# Side-chain replacements in a minibinder against a RelE/StbE toxin

A phenylalanine on a β-strand, with leucines nearby and many lysines and arginines around it, marks this site on the RelE/StbE family addiction module toxin of Leptotrichia wadei. The starting binder was an 83-residue design with three helices. All structures and changes in binding were computed, and none was measured.

Target sequence: MKYKVIIREKAEKQLNKLDNSIKLKIMRYIKQNLNETDNPKKFGKALRYNLKGFWRYQVENYRIIAKIEESELFILVVQINKRDKIYI

Starting binder: QVENDDEYDDKMDKMIDKTFGPLLQLLFKAIKKLIRLKREEDEDSRRRRRRIRRIRRRIAKFDEEIEEEFKKVKKKIKKKKKQ

The predicted pose of the binder on its target:
């Protein structure tokens, strides 16, 4: 069983606004660890309660929020956020 | 700093769950329906395009609600810092 990554349009726009260096690191992370994987949960942390099925992944100071859909074998990347915005 | 990262992320997870959890689940359901509709080939393309537009509007509304809730959270944090 292999999962395919789908990056939703808004998350793709978030990626495209980033400096090329960090954008490439995030895209490489997604390709290496999430796309075509049989174990999408290996490197992430499950979110709980209302966010059951959503997972958080980390690339430097960025966080990737994704939904793992096991019934259709895809991972939907919903948001990509910089970590430090909460301390503003 | 490593210990602070895990504590920060745990605190963020709880806030995201409490504030955005139901909205993110609704957003996901709408996006999943959109993905399924884009994969369909046999339906009337005008009818299919109308359904896609309707779902895209719902997705945009959920994104707007998420952004508004995020602005409220940022404003609340700024008030605490000034005390």
């Amino acid at each position: 069983m292999k999962y395919k990554v789908i990056i939703r349009e808004k998350a793709e726009k978030q990626l495209n606004k980033l400096d090329n260096s960090i954008k490439l690191k995030i895209m490489r992370y997604i390709k290496q660890n999430l796309n075509e994987t049989d174990n999408p949960k290996k490197f992430g942390k499950a979110l709980r309660y209302n966010l059951k099925g959503f997972w958080r992944y980390q690339v430097e100071n960025y966080r990737i929020i994704a939904k793992i859909e096991e019934s259709e074998l895809f991972i939907l990347v919903v948001q990509i956020n910089k970590r430090d915005k909460i301390y503003i | 700093q490593v210990e602070n990262d895990d504590e920060y992320d745990d605190k963020m997870d709880k806030m995201i769950d409490k504030t955005f959890g139901p909205l993110l689940q609704l957003l996901f359901k709408a996006i999943k329906k959109l993905i399924r509709l884009k994969r369909e080939e046999d339906e009337d393309s005008r009818r299919r395009r109308r359904r896609i537009r309707r779902i895209r509007r719902r997705i945009a509304k959920f994104d707007e609600e998420i952004e508004e809730e995020f602005k409220k959270v940022k404003k609340k944090i700024k008030k605490k810092k000034k005390q």

Each candidate was compared with the parent sequence, the best design up to that point. Replacements were always in the binder.

## 1. Binder positions 13 and 21

Changing aspartate 13 to glutamine and glycine 21 to alanine was expected to hurt binding severely. No reliable complex emerged. In the parent, Asp13 had formed salt bridges with target Lys45 and Arg56, which a neutral amide cannot do. Gly21 had grazed target Asn50 and Leu51, so crowding may also have contributed.

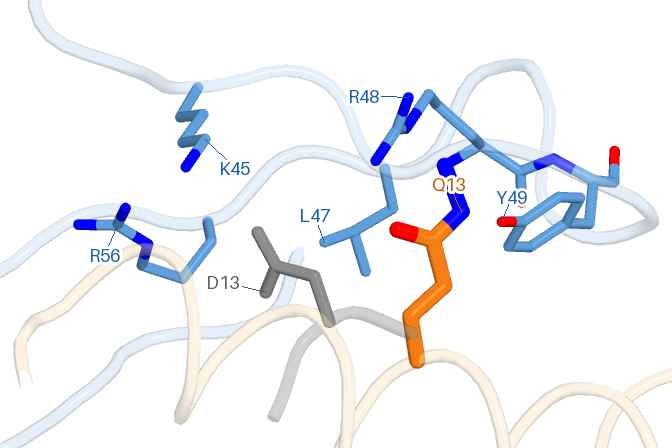
Aspartate 13 to glutamine near target Lys45, Leu47 and Arg56, with the old side chain gray, the new one orange and target residues blue. Here and below, any dashes link polar atoms that lie close in one sampled model; the discussion ignores those that don't recur across predictions.

## 2. Binder positions 5 and 28

Replacing aspartate 5 with glutamate and phenylalanine 28 with tyrosine was predicted to stabilize the complex. Tyr28 kept the ring's packing against target Lys67, Phe74 and Leu76, reached Phe54 and hydrogen-bonded to Glu69. Glu5 gave up a salt bridge with target Arg83, making tyrosine the likelier source of the gain. This candidate became the parent sequence.

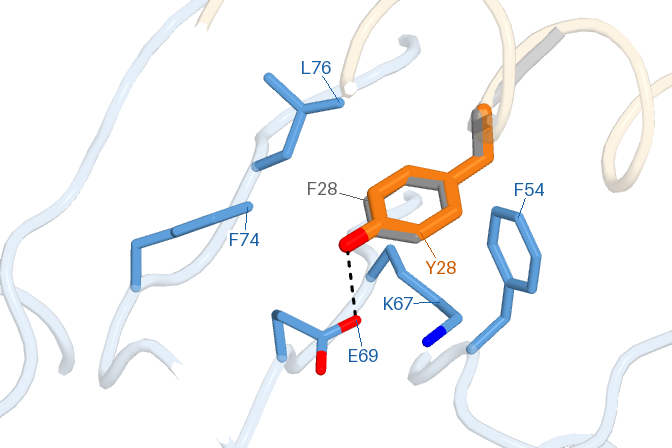
Phenylalanine 28 to tyrosine among target Phe54, Lys67, Glu69, Phe74 and Leu76.

## 3. Binder positions 27 and 39

With leucine 27 changed to lysine and arginine 39 to serine, the design was far less likely to bind, by the model. It could not be docked with confidence. Leu27 had rested against target Arg8, which could repel a lysine, and serine could not preserve Arg39's salt bridge with target Glu72.

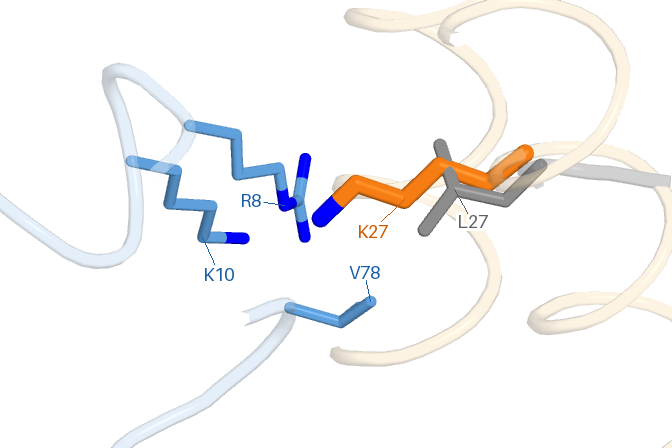
Leucine 27 to lysine, laid onto the earlier pose, near target Arg8, Lys10 and Val78.

## 4. Binder positions 31 and 63

The replacements isoleucine 31 to aspartate and aspartate 63 to arginine were expected to give a weaker binder. Asp31 formed a salt bridge with target Arg8 but put a charge against Leu76, where isoleucine had packed. Arg63 turned its predecessor's salt bridge with target Arg8 into a like-charge encounter. Either could have been costly.

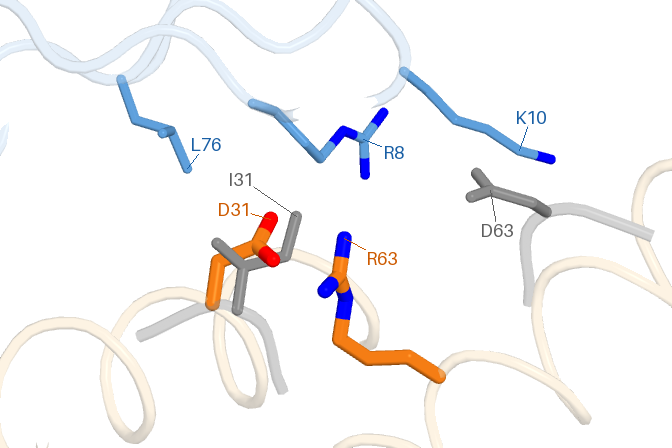
Isoleucine 31 to aspartate and aspartate 63 to arginine beside target Arg8, Lys10 and Leu76.

## 5. Binder positions 17 and 24

Converting aspartate 17 to proline and leucine 24 to isoleucine was predicted to destabilize the complex greatly. The binder shifted. Pro17 lost the aspartate's hydrogen bonds to the backbone of target Asn50 and Leu51, and may have distorted helix 2. Ile24 stayed on target Phe54 but traded Leu51 for Val78.

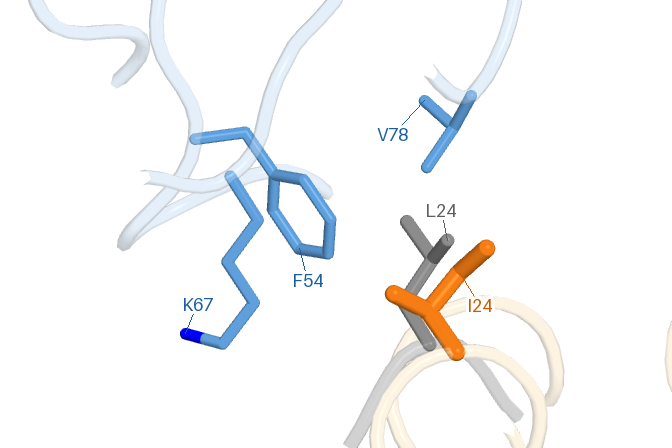
Leucine 24 to isoleucine near target Phe54, Lys67 and Val78, with the old binder laid onto the new pose.

## 6. Binder positions 12, 27 and 74

Changing methionine 12 to phenylalanine, leucine 27 to tryptophan and lysine 74 to glutamate was expected to hurt badly. The binding mode became uncertain. Met12 had lain against target Ile86 and Leu27 against target Arg8, and bulky rings may have fitted these spaces poorly. Lys74 had no lasting partner.

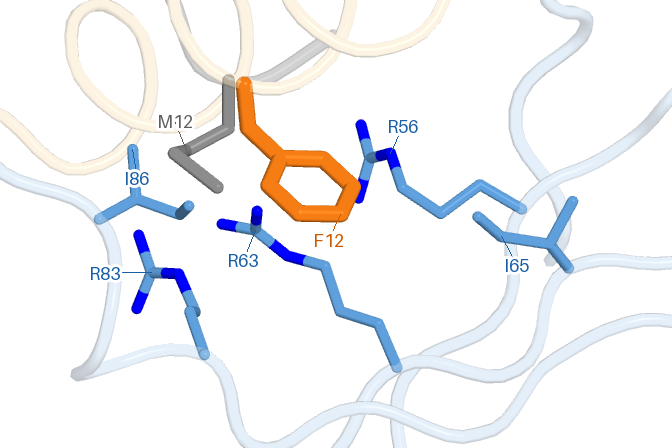
Methionine 12 to phenylalanine near target Arg56, Arg63, Arg83 and Ile86.

## 7. Binder positions 2, 75 and 81

A candidate combining valine 2 to lysine, lysine 75 to arginine and lysine 81 to leucine was expected to be a stronger binder. None of these positions had held the target steadily in the parent. Only Leu81 gained a partner, target Ile88, a nonpolar pairing that plausibly helped. All three replacements were carried forward.

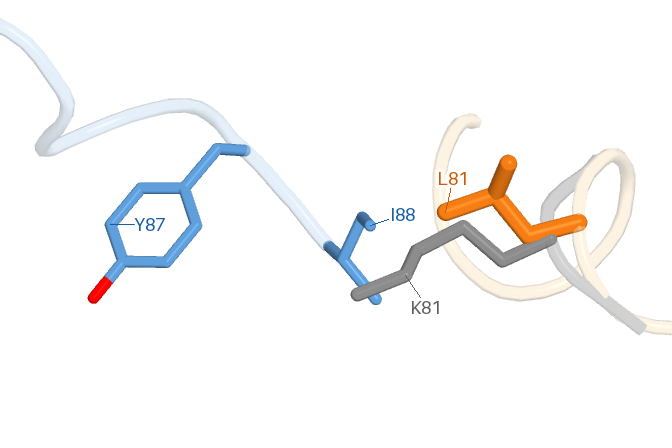
Lysine 81 to leucine beside target Tyr87 and Ile88.

## 8. Binder positions 8, 20 and 78

Changing tyrosine 8 to alanine, phenylalanine 20 to glutamine and lysine 78 to arginine made binding less likely, by the model. Position 8, in a loop, left target Arg83 for Tyr87 and Ile88. Gln20 gained a hydrogen bond to target Gln79, while Arg78 stayed unengaged. Binder Tyr28 lost target Phe54, so removing the rings may have unsettled the wider interface.

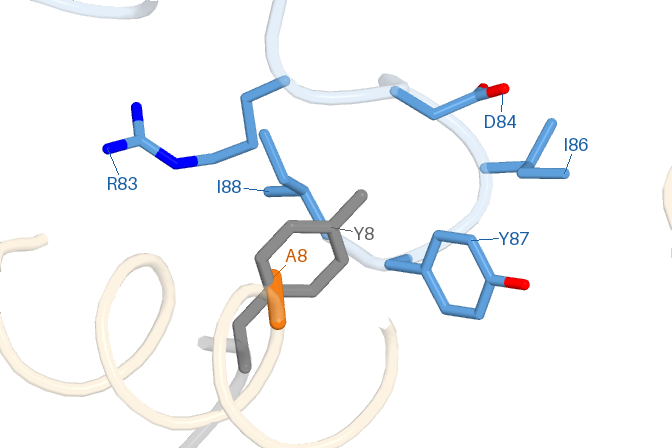
Tyrosine 8 to alanine near target Arg83, Tyr87 and Ile88.

## 9. Binder positions 14 and 44

The replacements lysine 14 to glutamate and aspartate 44 to glycine were predicted to leave binding essentially unchanged. Neither position engaged the target steadily before or after, which probably explains the tolerance. The parent sequence was retained.

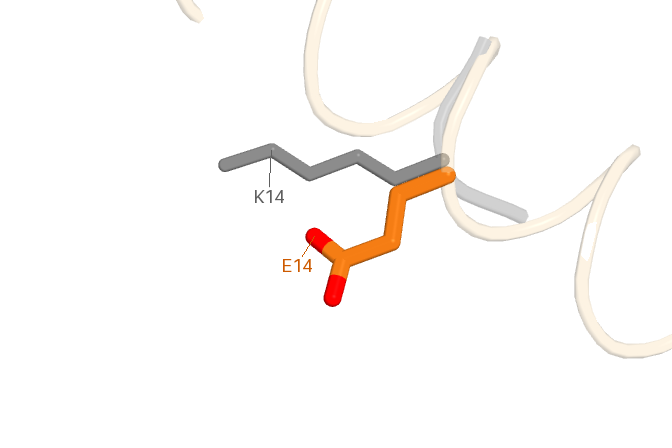
Lysine 14 to glutamate, with no target residue close enough to be drawn.

## 10. Binder positions 5, 56, 59 and 70

Together, glutamate 5 to aspartate, arginine 56 to glutamine, isoleucine 59 to asparagine and phenylalanine 70 to histidine were expected to give a much weaker binder. Asp5 regained its salt bridge with target Arg83, but helix 3 lost its bridge to target Glu9, its light touch on Arg8 and its packing on Lys85 and Ile86. Asn59 may also have weakened the binder's own fold.

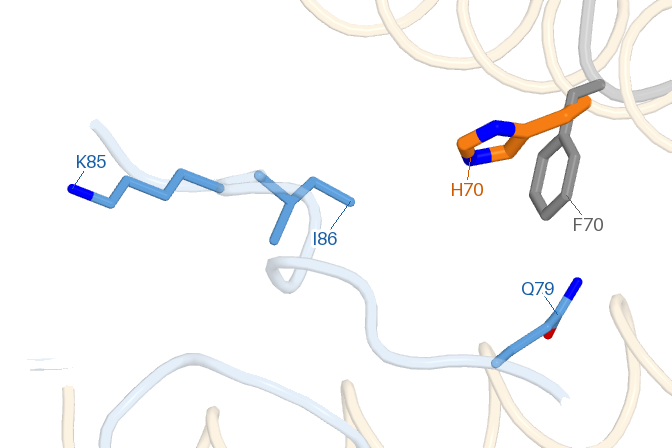
Phenylalanine 70 to histidine near target Gln79, Lys85 and Ile86.

## 11. Binder positions 32, 42, 70 and 74

Changing lysine 32 to leucine, aspartate 42 to lysine, phenylalanine 70 to glutamine and lysine 74 to glutamine was expected to help. Leu32 exchanged salt bridges with target Glu69 and Glu72 for packing on Phe74, perhaps extending the nonpolar interface. Lys42 had no steady partner, and Gln74 only brushed the target. Gln70 gave up target Lys85 and Ile86, suggesting that losing this packing did not alone explain candidate 10. This became the parent sequence.

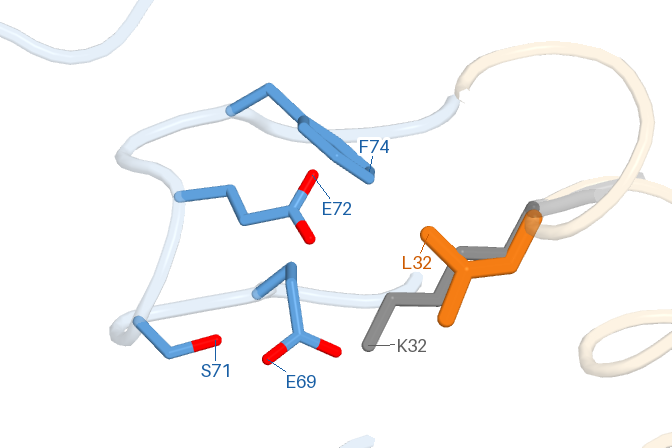
Lysine 32 to leucine near target Glu69, Glu72 and Phe74.

## 12. Binder positions 24 and 63

The pairing of leucine 24 to glycine with aspartate 63 to asparagine was predicted to be strongly destabilizing. Glycine, a poor helix former with no side chain, scarcely reached target Leu51 and Phe54, which leucine had covered. Asn63 kept a hydrogen bond to target Arg8 in place of the salt bridge.

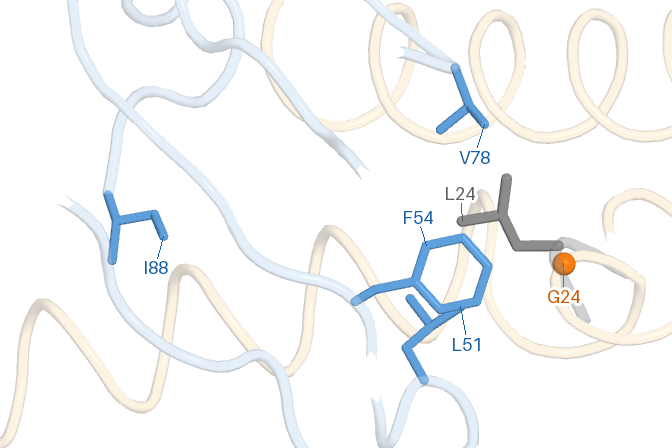
Leucine 24 to glycine beside target Leu51, Phe54 and Val78.

## 13. Binder positions 9, 20 and 63

After changing aspartate 9 to tyrosine, phenylalanine 20 to tryptophan and aspartate 63 to glutamine, the design was much less likely to bind, by the model. Tyr9 packed against target Arg63 and Arg83, and Gln63 hydrogen-bonded to target Arg8, all in place of salt bridges. Trp20 reached target Ile86 and Ile88, but the added packing apparently could not offset the lost charge pairing.

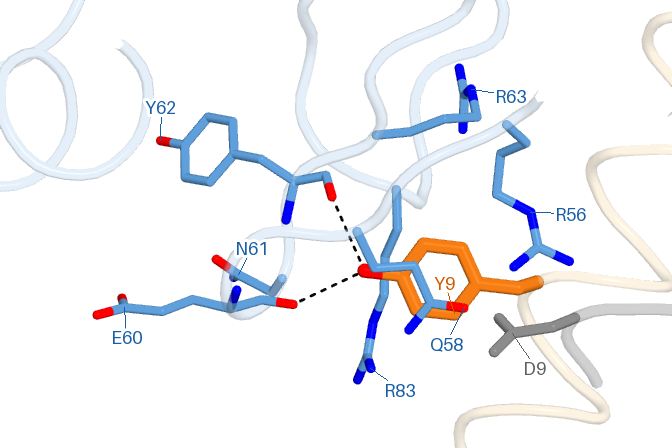
Aspartate 9 to tyrosine among target Arg56, Gln58, Glu60, Arg63 and Arg83.

## 14. Binder positions 66 and 74

The replacements isoleucine 66 to threonine and glutamine 74 to aspartate were expected to hurt considerably. Neither position made more than a glancing contact before or after. Elsewhere, binder Asp13 lost a salt bridge with target Arg63, and binder Leu27 left target Arg8. The local contacts did not explain so large an effect, although both new residues favor helices less.

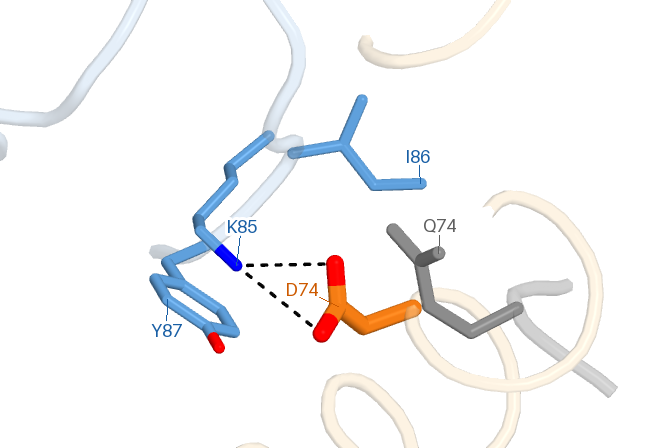
Glutamine 74 to aspartate near target Lys85, Ile86 and Tyr87.

## 15. Binder positions 17 and 24

Changing aspartate 17 to leucine and leucine 24 to aspartate was expected to yield a far weaker binder. No dependable arrangement was found. A leucine side chain cannot supply Asp17's hydrogen bonds to the target backbone, while Asp24 would put a charge against nonpolar target Leu51 and Phe54.

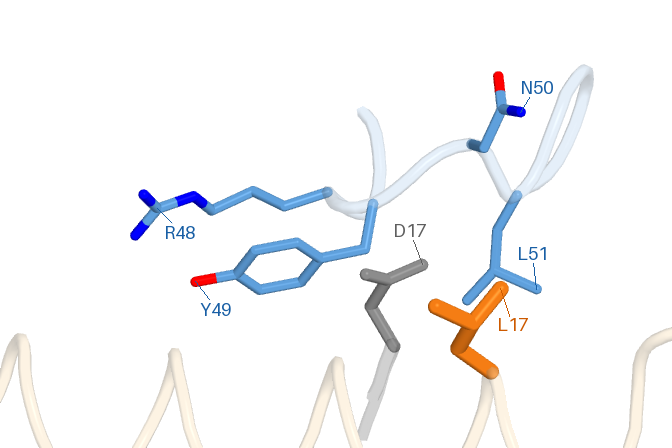
Aspartate 17 to leucine beside target Arg48, Tyr49, Asn50 and Leu51.

## 16. Binder positions 17 and 63

With aspartate 17 changed to glutamate and aspartate 63 to asparagine, the design was about as likely to bind as its parent, by the model. Glu17 still packed on target Tyr49 and Leu51 and hydrogen-bonded to Asn50. Asn63 again hydrogen-bonded to target Arg8, and its tolerance here pointed to Gly24 as the main liability in candidate 12. Neither replacement was kept.

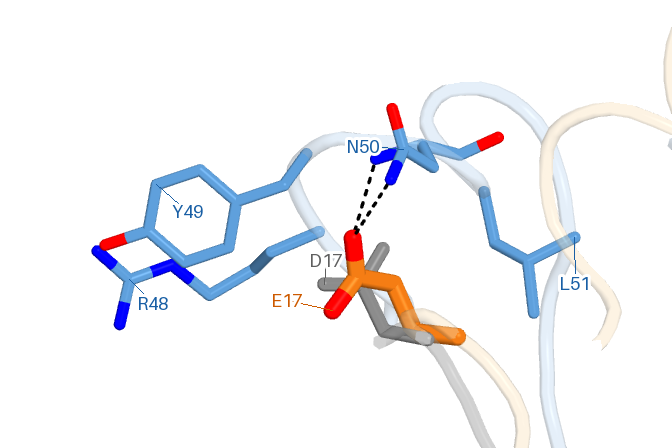
Aspartate 17 to glutamate beside target Tyr49, Asn50 and Leu51.

## 17. Binder positions 1 and 12

The replacements glutamine 1 to histidine and methionine 12 to glutamate were predicted to stabilize the complex. Position 1 remained unengaged. Where methionine had only skimmed the target, Glu12 packed against Arg63 and Tyr87, formed a salt bridge with Arg83 and hydrogen-bonded to the backbone of Asp84. These gains seemingly outweighed the nearby like charge of target Asp84 and binder Asp9's lost bridges to those arginines. Both replacements were kept.

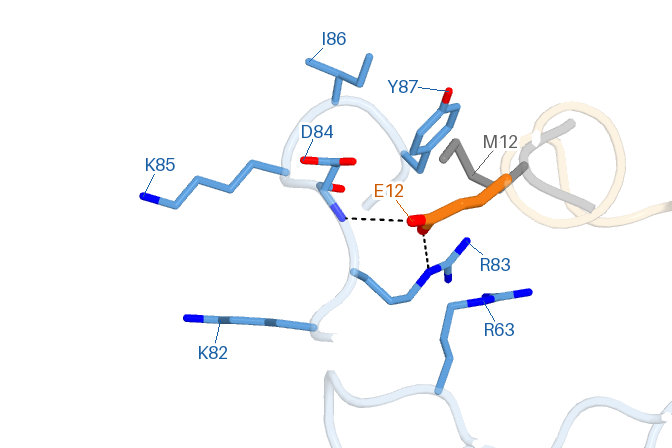
Methionine 12 to glutamate among target Arg63, Arg83, Asp84 and Tyr87.

## The resulting design

Candidate 17, which also carried the replacements from candidates 2, 7 and 11, was the best overall. It had a confidently modelled interface and was expected to be a far stronger binder than the starting design.

Final binder: HKENEDEYDDKEDKMIDKTFGPLLQLLYKAILKLIRLKREEKEDSRRRRRRIRRIRRRIAKFDEEIEEEQKKVQRKIKKKLKQ

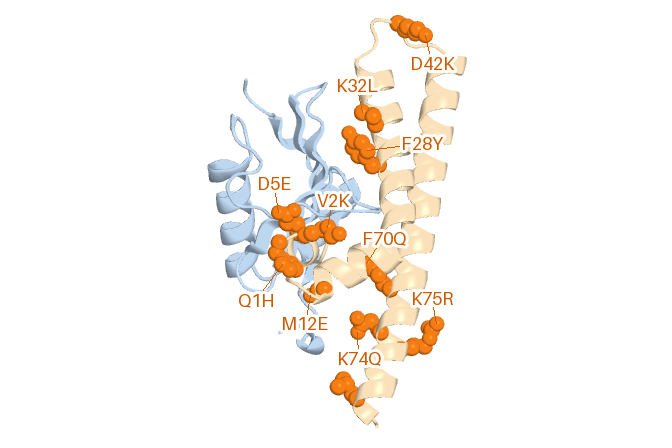
The final complex, with the target pale blue, the binder pale orange and side chains that differ from the start as orange spheres.

## What the predictions favored

Because replacements came in groups, individual preferences remained inferences. The predictions favored a largely nonpolar face on binder helix 2, with Leu24 over target Leu51 and Phe54, Leu27 and Ile31 against target Arg8, and Leu32 on target Phe74. Tyrosine suited binder position 28, combining ring packing with a hydrogen bond to target Glu69.

Around this face, they favored acidic residues at binder positions 9, 10, 12 and 13, opposite target Lys45, Arg56, Arg63 and Arg83. Binder position 17 accepted aspartate or glutamate for hydrogen bonding to the target's Asn50 loop. Binder Arg36 and Arg39 paired with target Glu72, while binder Asp63 faced target Arg8, where asparagine could also be tolerated.

The changes to avoid, judging from the candidates predicted to bind less well, were replacing Leu24, putting a charge at binder position 27 or 31, and adding bulk at 12 or 27. Losing the acid at 9, 13 or 17, placing arginine at 63 and introducing poor helix formers into helix 3 were likewise disfavored.